# Fitting a minibinder to a carrier domain from Nocardia terpenica

The binder covers a largely hydrophobic, helical surface on a carrier domain-containing protein from Nocardia terpenica. Methionine, leucine and phenylalanine side chains form this patch, with serine, threonine and aspartate alongside. All structures and binding changes here come from computer prediction, not from experiment.

Target sequence: MSDSVEPGADVVAWHITESWRRALGVPEIADDDDFFELGGNSLLVTRIVSYLRRELQVEVEMLQVFDTSCFGEFRSVVEESVARSKESAHER

Starting binder, 87 residues: SPRERFLASIDSMFDYMREKGLYAESQRPVAEELRSLLRQAVAAGSEEEAMRILDEASRKLKASGLPEKARQMIGALIIQAEEFAAQ

This is the structural model for those sequences.
Amino acid sequence: MSDSVEPGADVVAWHITESWRRALGVPEIADDDDFFELGGNSLLVTRIVSYLRRELQVEVEMLQVFDTSCFGEFRSVVEESVARSKESAHER
Amino acid sequence: SPRERFLASIDSMFDYMREKGLYAESQRPVAEELRSLLRQAVAAGSEEEAMRILDEASRKLKASGLPEKARQMIGALIIQAEEFAAQ
């Protein structure tokens, strides 16, 4: 079953990290970084959501950024959404 | 439907703000007015009507004195509602 598994976790995690790096204009994101302490705002929230919806084809919600504004937690929530979305897309 | 999904998202965001205490109880009336305006904008029958409602929501938000996190959350909803109306 060489292609039955979802993309590797590092590929998904890379896109999640990239969404914050691009929006915030920073070279690195650590797990304990907070989006709003790094200068995030409402416009950048919409940009992160749009990027992730496009690149990962998941229904990422703005509440996920506000509820899990710490990067490590945010990544975990989005990774779960990717797994669910891929299962749903396969079924439909 | 996309409209129903966005209306649910608006309600979830406002429910979160209330449950987490992101604004004082004395500010609940203005928060609920903003929720009502956002829902009206999404339900509006035309882009022109939606944009007028969203302009009012923006002005009310700026004058509201709501704490920063609540203002950020509502601001993001206004941006998304503008995109929804403009499609």

From the binder's helix 1, M13 rests against the target's M62, L63 and F66, while Y16 lies on L63 and hydrogen-bonds to D67. From helix 4, K69, Q72 and M73 meet F66, and A76, L77, I79 and Q80 extend the interface over the target's M62, S42, L43 and T46. Each mutant is made from the running best and compared with it. Edited positions always belong to the binder.

## Helix 4 around the target's F66

The first mutant combines Q to L at position 72, M to K at 73, L to M at 77 and Q to Y at 80, for a large predicted loss. The original residues cover the target's F66 and M62, and the mutant has no reliable binding pose. Placing a charge against F66 may contribute, but the edits cannot be separated.

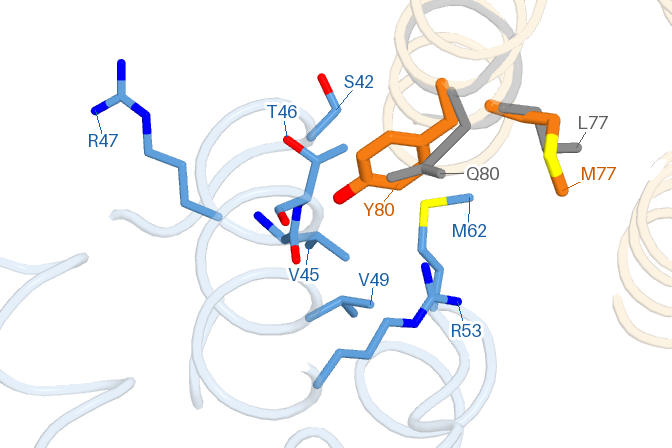
Q to Y at 80 and L to M at 77, overlaid on the earlier pose near target T46, V49 and M62, with old side chains gray, new ones orange and target residues blue. Throughout, dashed lines are the polar contacts of just the one model drawn; the text goes by what most predictions agree on, which may be fewer bonds.

Q to M at position 72, alone, is predicted to strengthen binding greatly. Glutamine rests only on the target's F66, whereas methionine also reaches F36 and N41, and its backbone hydrogen-bonds to S42. A flexible, nonpolar chain probably suits this aromatic corner better than an amide does. This mutant becomes the running best.

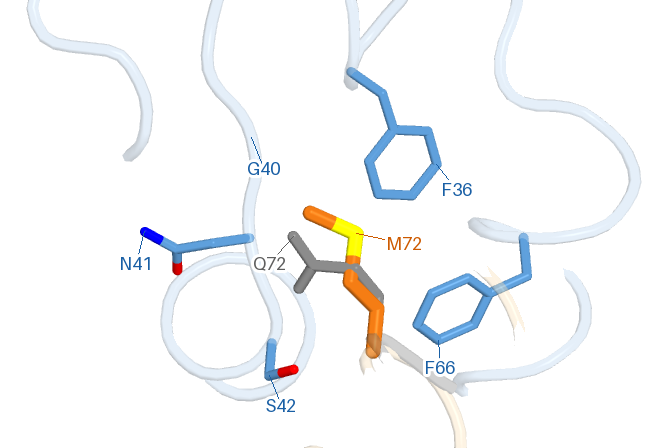
Q to M at 72, with target F36, N41, S42 and F66.

M back to Q at position 72, with E to D at 83, gives a large predicted loss. Glutamine merely grazes the target's G40, N41, S42 and F66, giving up the F36 contact and the hydrogen bond. Neither acid at 83 has a lasting contact, so the reversal at 72 is the likelier cause.

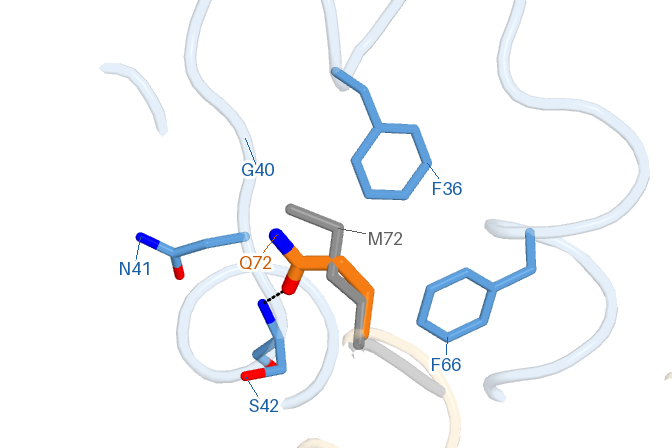
M to Q at 72, with target F36, G40, N41, S42 and F66.

## The middle of the interface

Combining M to S at position 13, M to I at 72, A to I at 76 and I to L at 79 is predicted to weaken binding sharply. No dependable pose emerges. Serine offers little to the target's M62, L63 and F66, and isoleucine may crowd the space A76 occupies between S42, M62 and F66, though neither explanation is tested alone.

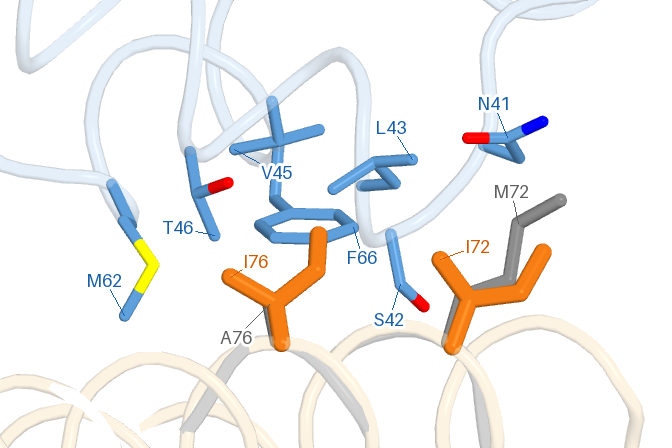
A to I at 76 and M to I at 72, overlaid on the earlier pose with target N41, S42, M62 and F66.

R to H at position 5, Y to M at 16, K to E at 69 and A to L at 76 also bring a large predicted loss. In the running best, R5 forms a salt bridge with the target's E59, Y16 bonds to D67, and K69 bonds to the backbone of F66. The replacements are poorly equipped for these roles, position 76 again grows, and the pose becomes uncertain.

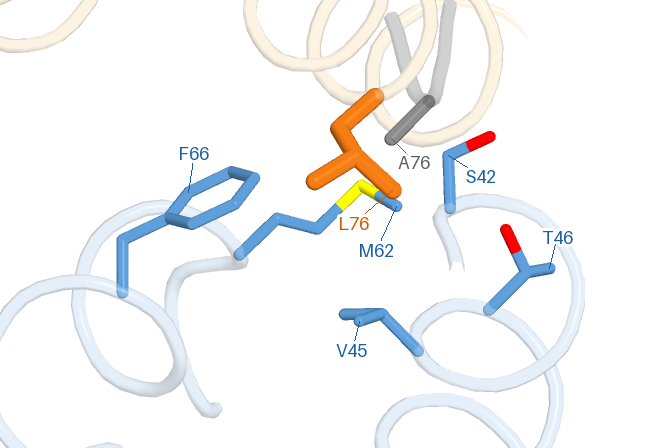
A to L at 76, with target S42, T46, M62 and F66.

On its own, Q to A at position 80 is predicted to weaken binding greatly. Glutamine lies against the target's M62, and shortening it leaves no trustworthy pose in this background. That modest contact hardly explains so large an effect.

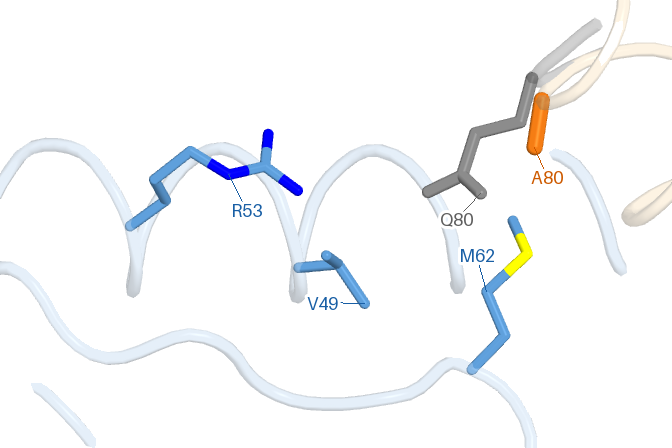
Q to A at 80, with target V49, R53 and M62.

## The target's S42 and the patch around M62

F to H at position 14, P to G at 29, G to E at 75 and E to Q at 83 together yield a predicted gain. Glycine only brushes the target's S42, while glutamate leans against it and forms a hydrogen bond, a natural pairing of carboxylate and hydroxyl. Q83 lightly touches T46, and positions 14 and 29 make no stable contact. E75 is a plausible contributor, though not isolated, and all four edits enter the running best.

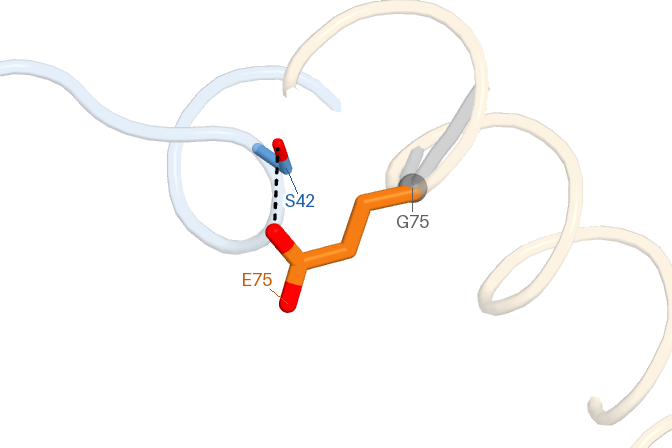
G to E at 75, with target S42.

Y to R at position 16, with Q to M at 80, is predicted to weaken binding. Arginine keeps the contact with the target's L63 and replaces the hydrogen bond to D67 with a salt bridge. Methionine adds T46 to the M62 contact. These apparent additions do not explain the result, although an exposed salt bridge may be poor compensation for an aromatic ring.

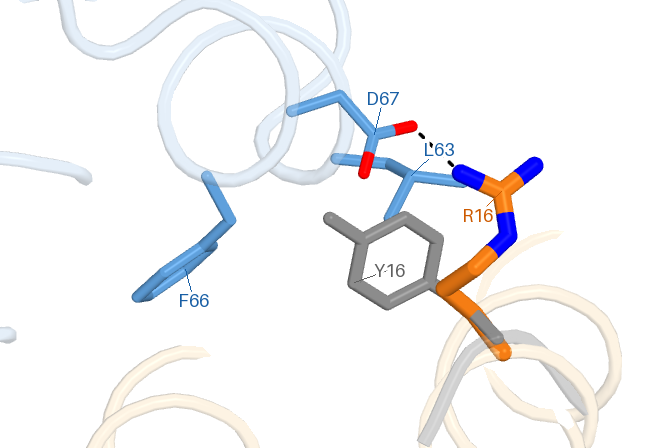
Y to R at 16, with target L63, F66 and D67.

A large predicted loss follows S to F at position 12 and Q to F at 80. F12 settles on the target's L63, which serine scarcely reaches, and F80 spreads from M62 to T46 and R53. Meanwhile, the binder's A76 loses contact with M62, so the rings may disturb how the helices sit.

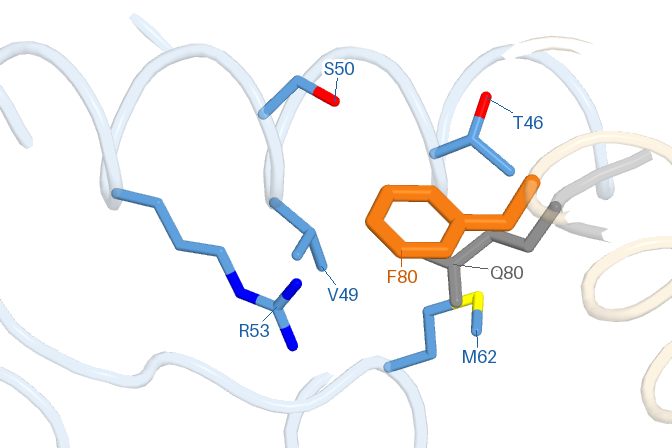
Q to F at 80, with target T46, R53 and M62.

M to F at position 13, K to Q at 69, E to D at 75 and L to I at 77 are predicted to weaken binding substantially. F13 and D75 keep their predecessors' partners, but Q69 lets go of the target's F66 and I77 barely reaches M62. The binder's M72 and I79 also lose their links to S42. Even chemically mild edits can apparently loosen a fit when combined.

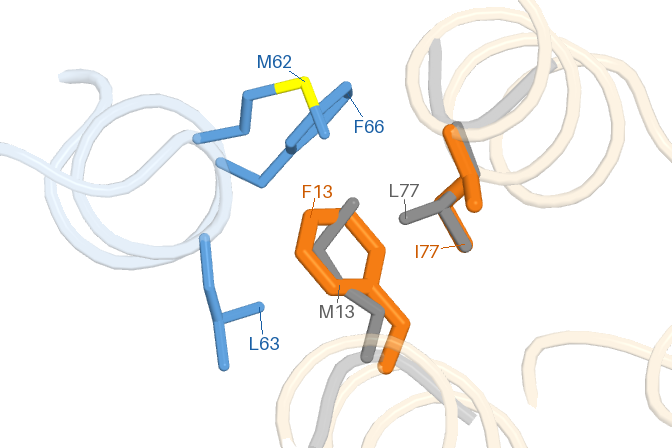
M to F at 13 and L to I at 77, with target M62, L63 and F66.

## Along helix 4 toward the binder's C-terminus

A to S at position 81 leaves predicted binding essentially unchanged. Neither residue engages the target steadily, which fits the neutral result, and the running best keeps its alanine.

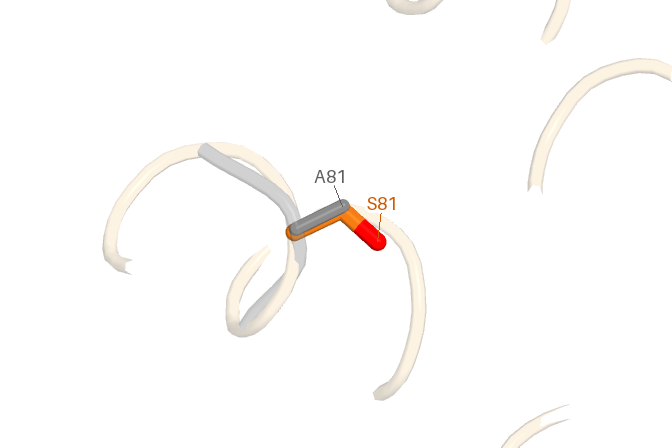
A to S at 81, with no target residue near enough to show.

S to D at position 9, M to R at 72, E to A at 75 and Q to F at 80 produce a large predicted loss. The mutant has no credible pose. Possible reasons include an acid near the target's E61, a charge beside F36, the removal of the side chain that bonds to S42, and extra bulk over M62.

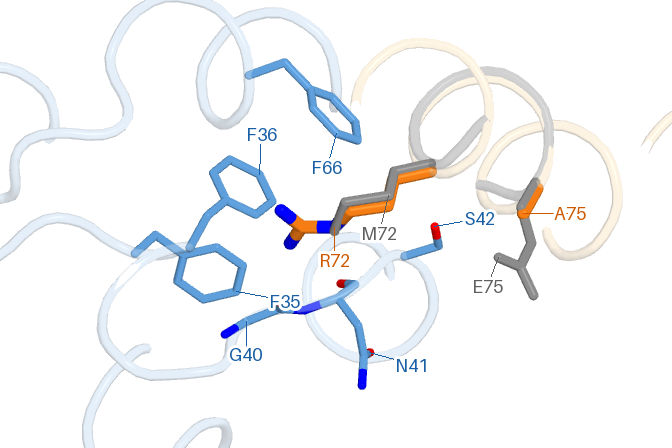
M to R at 72 and E to A at 75, overlaid on the earlier pose with target F36, N41, S42 and F66.

Together, F to L at position 6, I to T at 74, E to G at 75 and Q to L at 83 are predicted to weaken binding. Glycine gives up the hydrogen bond to the target's S42, and L83 loses the faint touch on T46. Positions 6 and 74 have no persistent contact either way. This supports a role for E75, although effects on the binder's own fold remain possible.

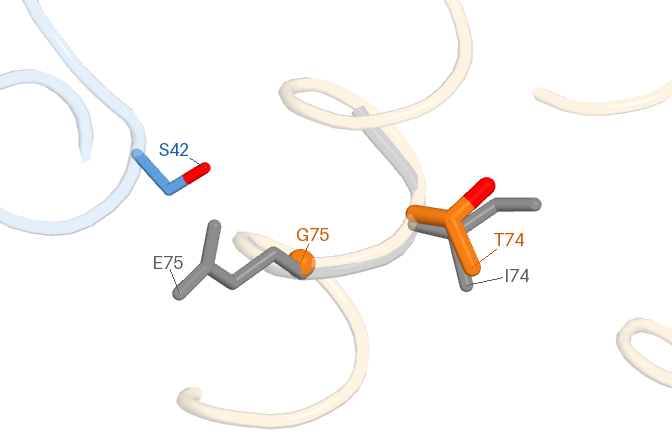
E to G at 75 and I to T at 74, with target S42.

A to V at position 31, paired with Q to A at 80, gives a predicted gain. Alanine keeps the contact with the target's M62, although the binder's A76 loses its own, and position 31 in helix 2 stays off the interface. The same edit at 80 brought a large predicted loss earlier, so V31 or the four edits adopted since may change its effect. The contacts do not show how. Both edits join the running best.

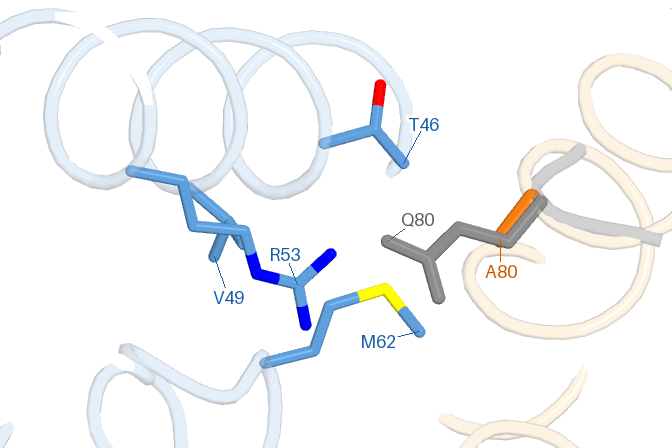
Q to A at 80, with target T46, V49, R53 and M62.

A to L at position 80, alone, is predicted to weaken binding markedly. Leucine touches the target's T46 as well as M62, and the binder's A76 regains M62. More contact is therefore no guarantee of a better design; in this background, the larger side chain may strain the fit.

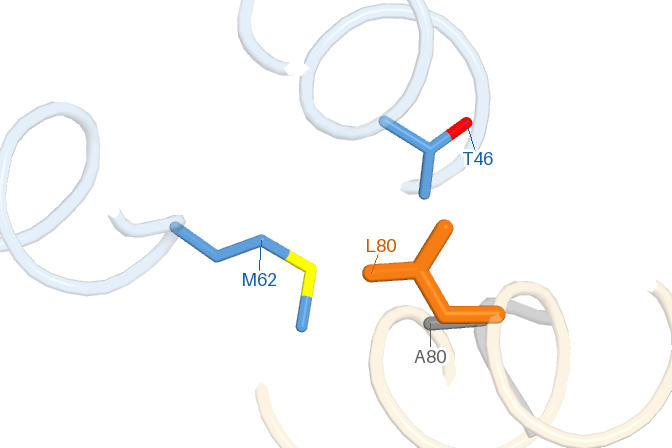
A to L at 80, with target T46 and M62.

## The edge at the target's L63 and D67

Y to A at position 16 and A to G at 76 cause a large predicted loss, with no convincing pose. Alanine cannot replace tyrosine's cover of the target's L63 or its bond to D67. Glycine removes the methyl group facing S42 and F66 and may destabilize the helix.

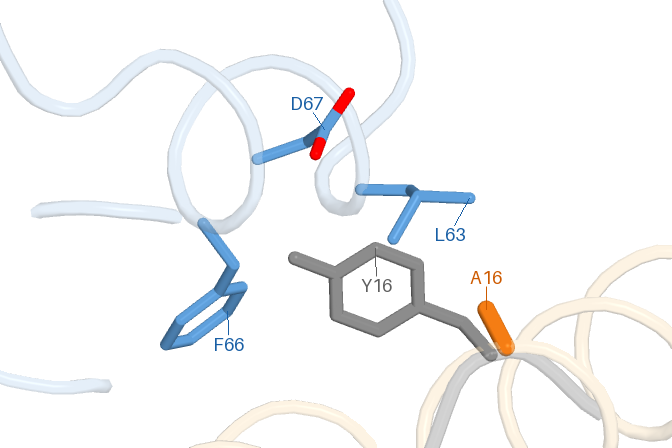
Y to A at 16, overlaid on the earlier pose with target L63, F66 and D67.

Y to H at position 16, with M to R at 73, is predicted to weaken binding severely. Again the pose is unresolved. Histidine may be too short to reach the target's D67 as tyrosine does, and arginine puts a charge where methionine lies on F66. Either could be responsible.

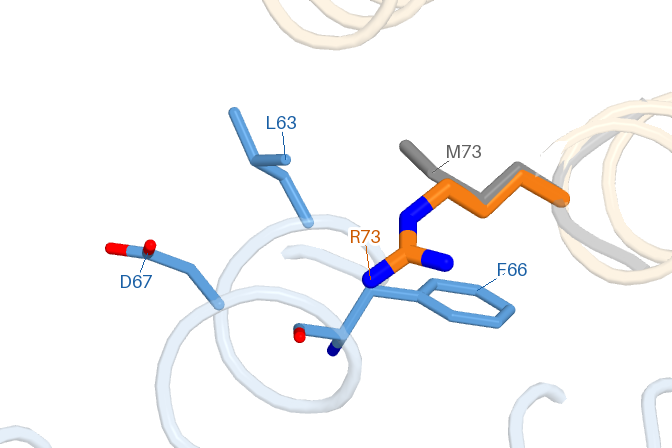
M to R at 73, overlaid on the earlier pose with target L63, F66 and D67.

## What the target's surface asks for

The best design overall carries H14, G29, V31, M72, E75, A80 and Q83. It shows a large predicted gain over the start, and its interface is modelled with confidence.

Final binder: SPRERFLASIDSMHDYMREKGLYAESQRGVVEELRSLLRQAVAAGSEEEAMRILDEASRKLKASGLPEKARMMIEALIIAAEQFAAQ

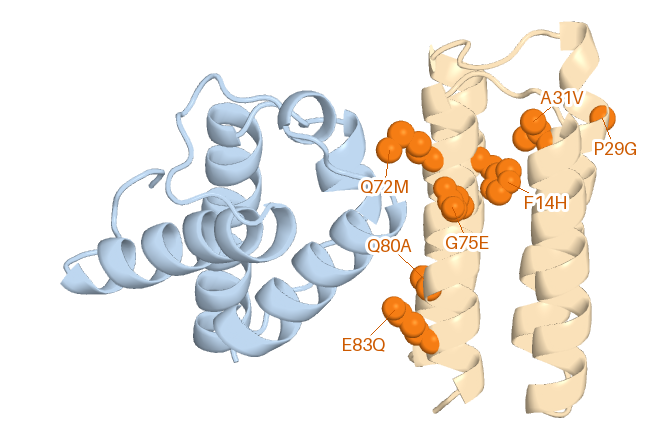
The final complex, with the target pale blue, the binder pale orange and side chains that differ from the start as orange spheres.

The predictions favor nonpolar cover for the target's M62, L63 and F66, supplied by the binder's M13, M73 and L77, with I79 over L43 and T46. The clearest single lesson is methionine at 72, reaching toward the target's F36 and N41. Around this core, they favor hydrogen-bonding partners: tyrosine at 16 for D67, lysine at 69 for the backbone of F66, and glutamate at 75 for S42. These preferences, apart from methionine at 72, rest on combined edits.

Alanine is favored at 76, where every mutant with a larger or smaller residue shows a predicted loss. At 80, alanine is favored only in the later background. The predictions argue against bulky side chains at 76 and 80, positive charges at 72 and 73, and replacing Y16, even when a substitute appears to add contacts.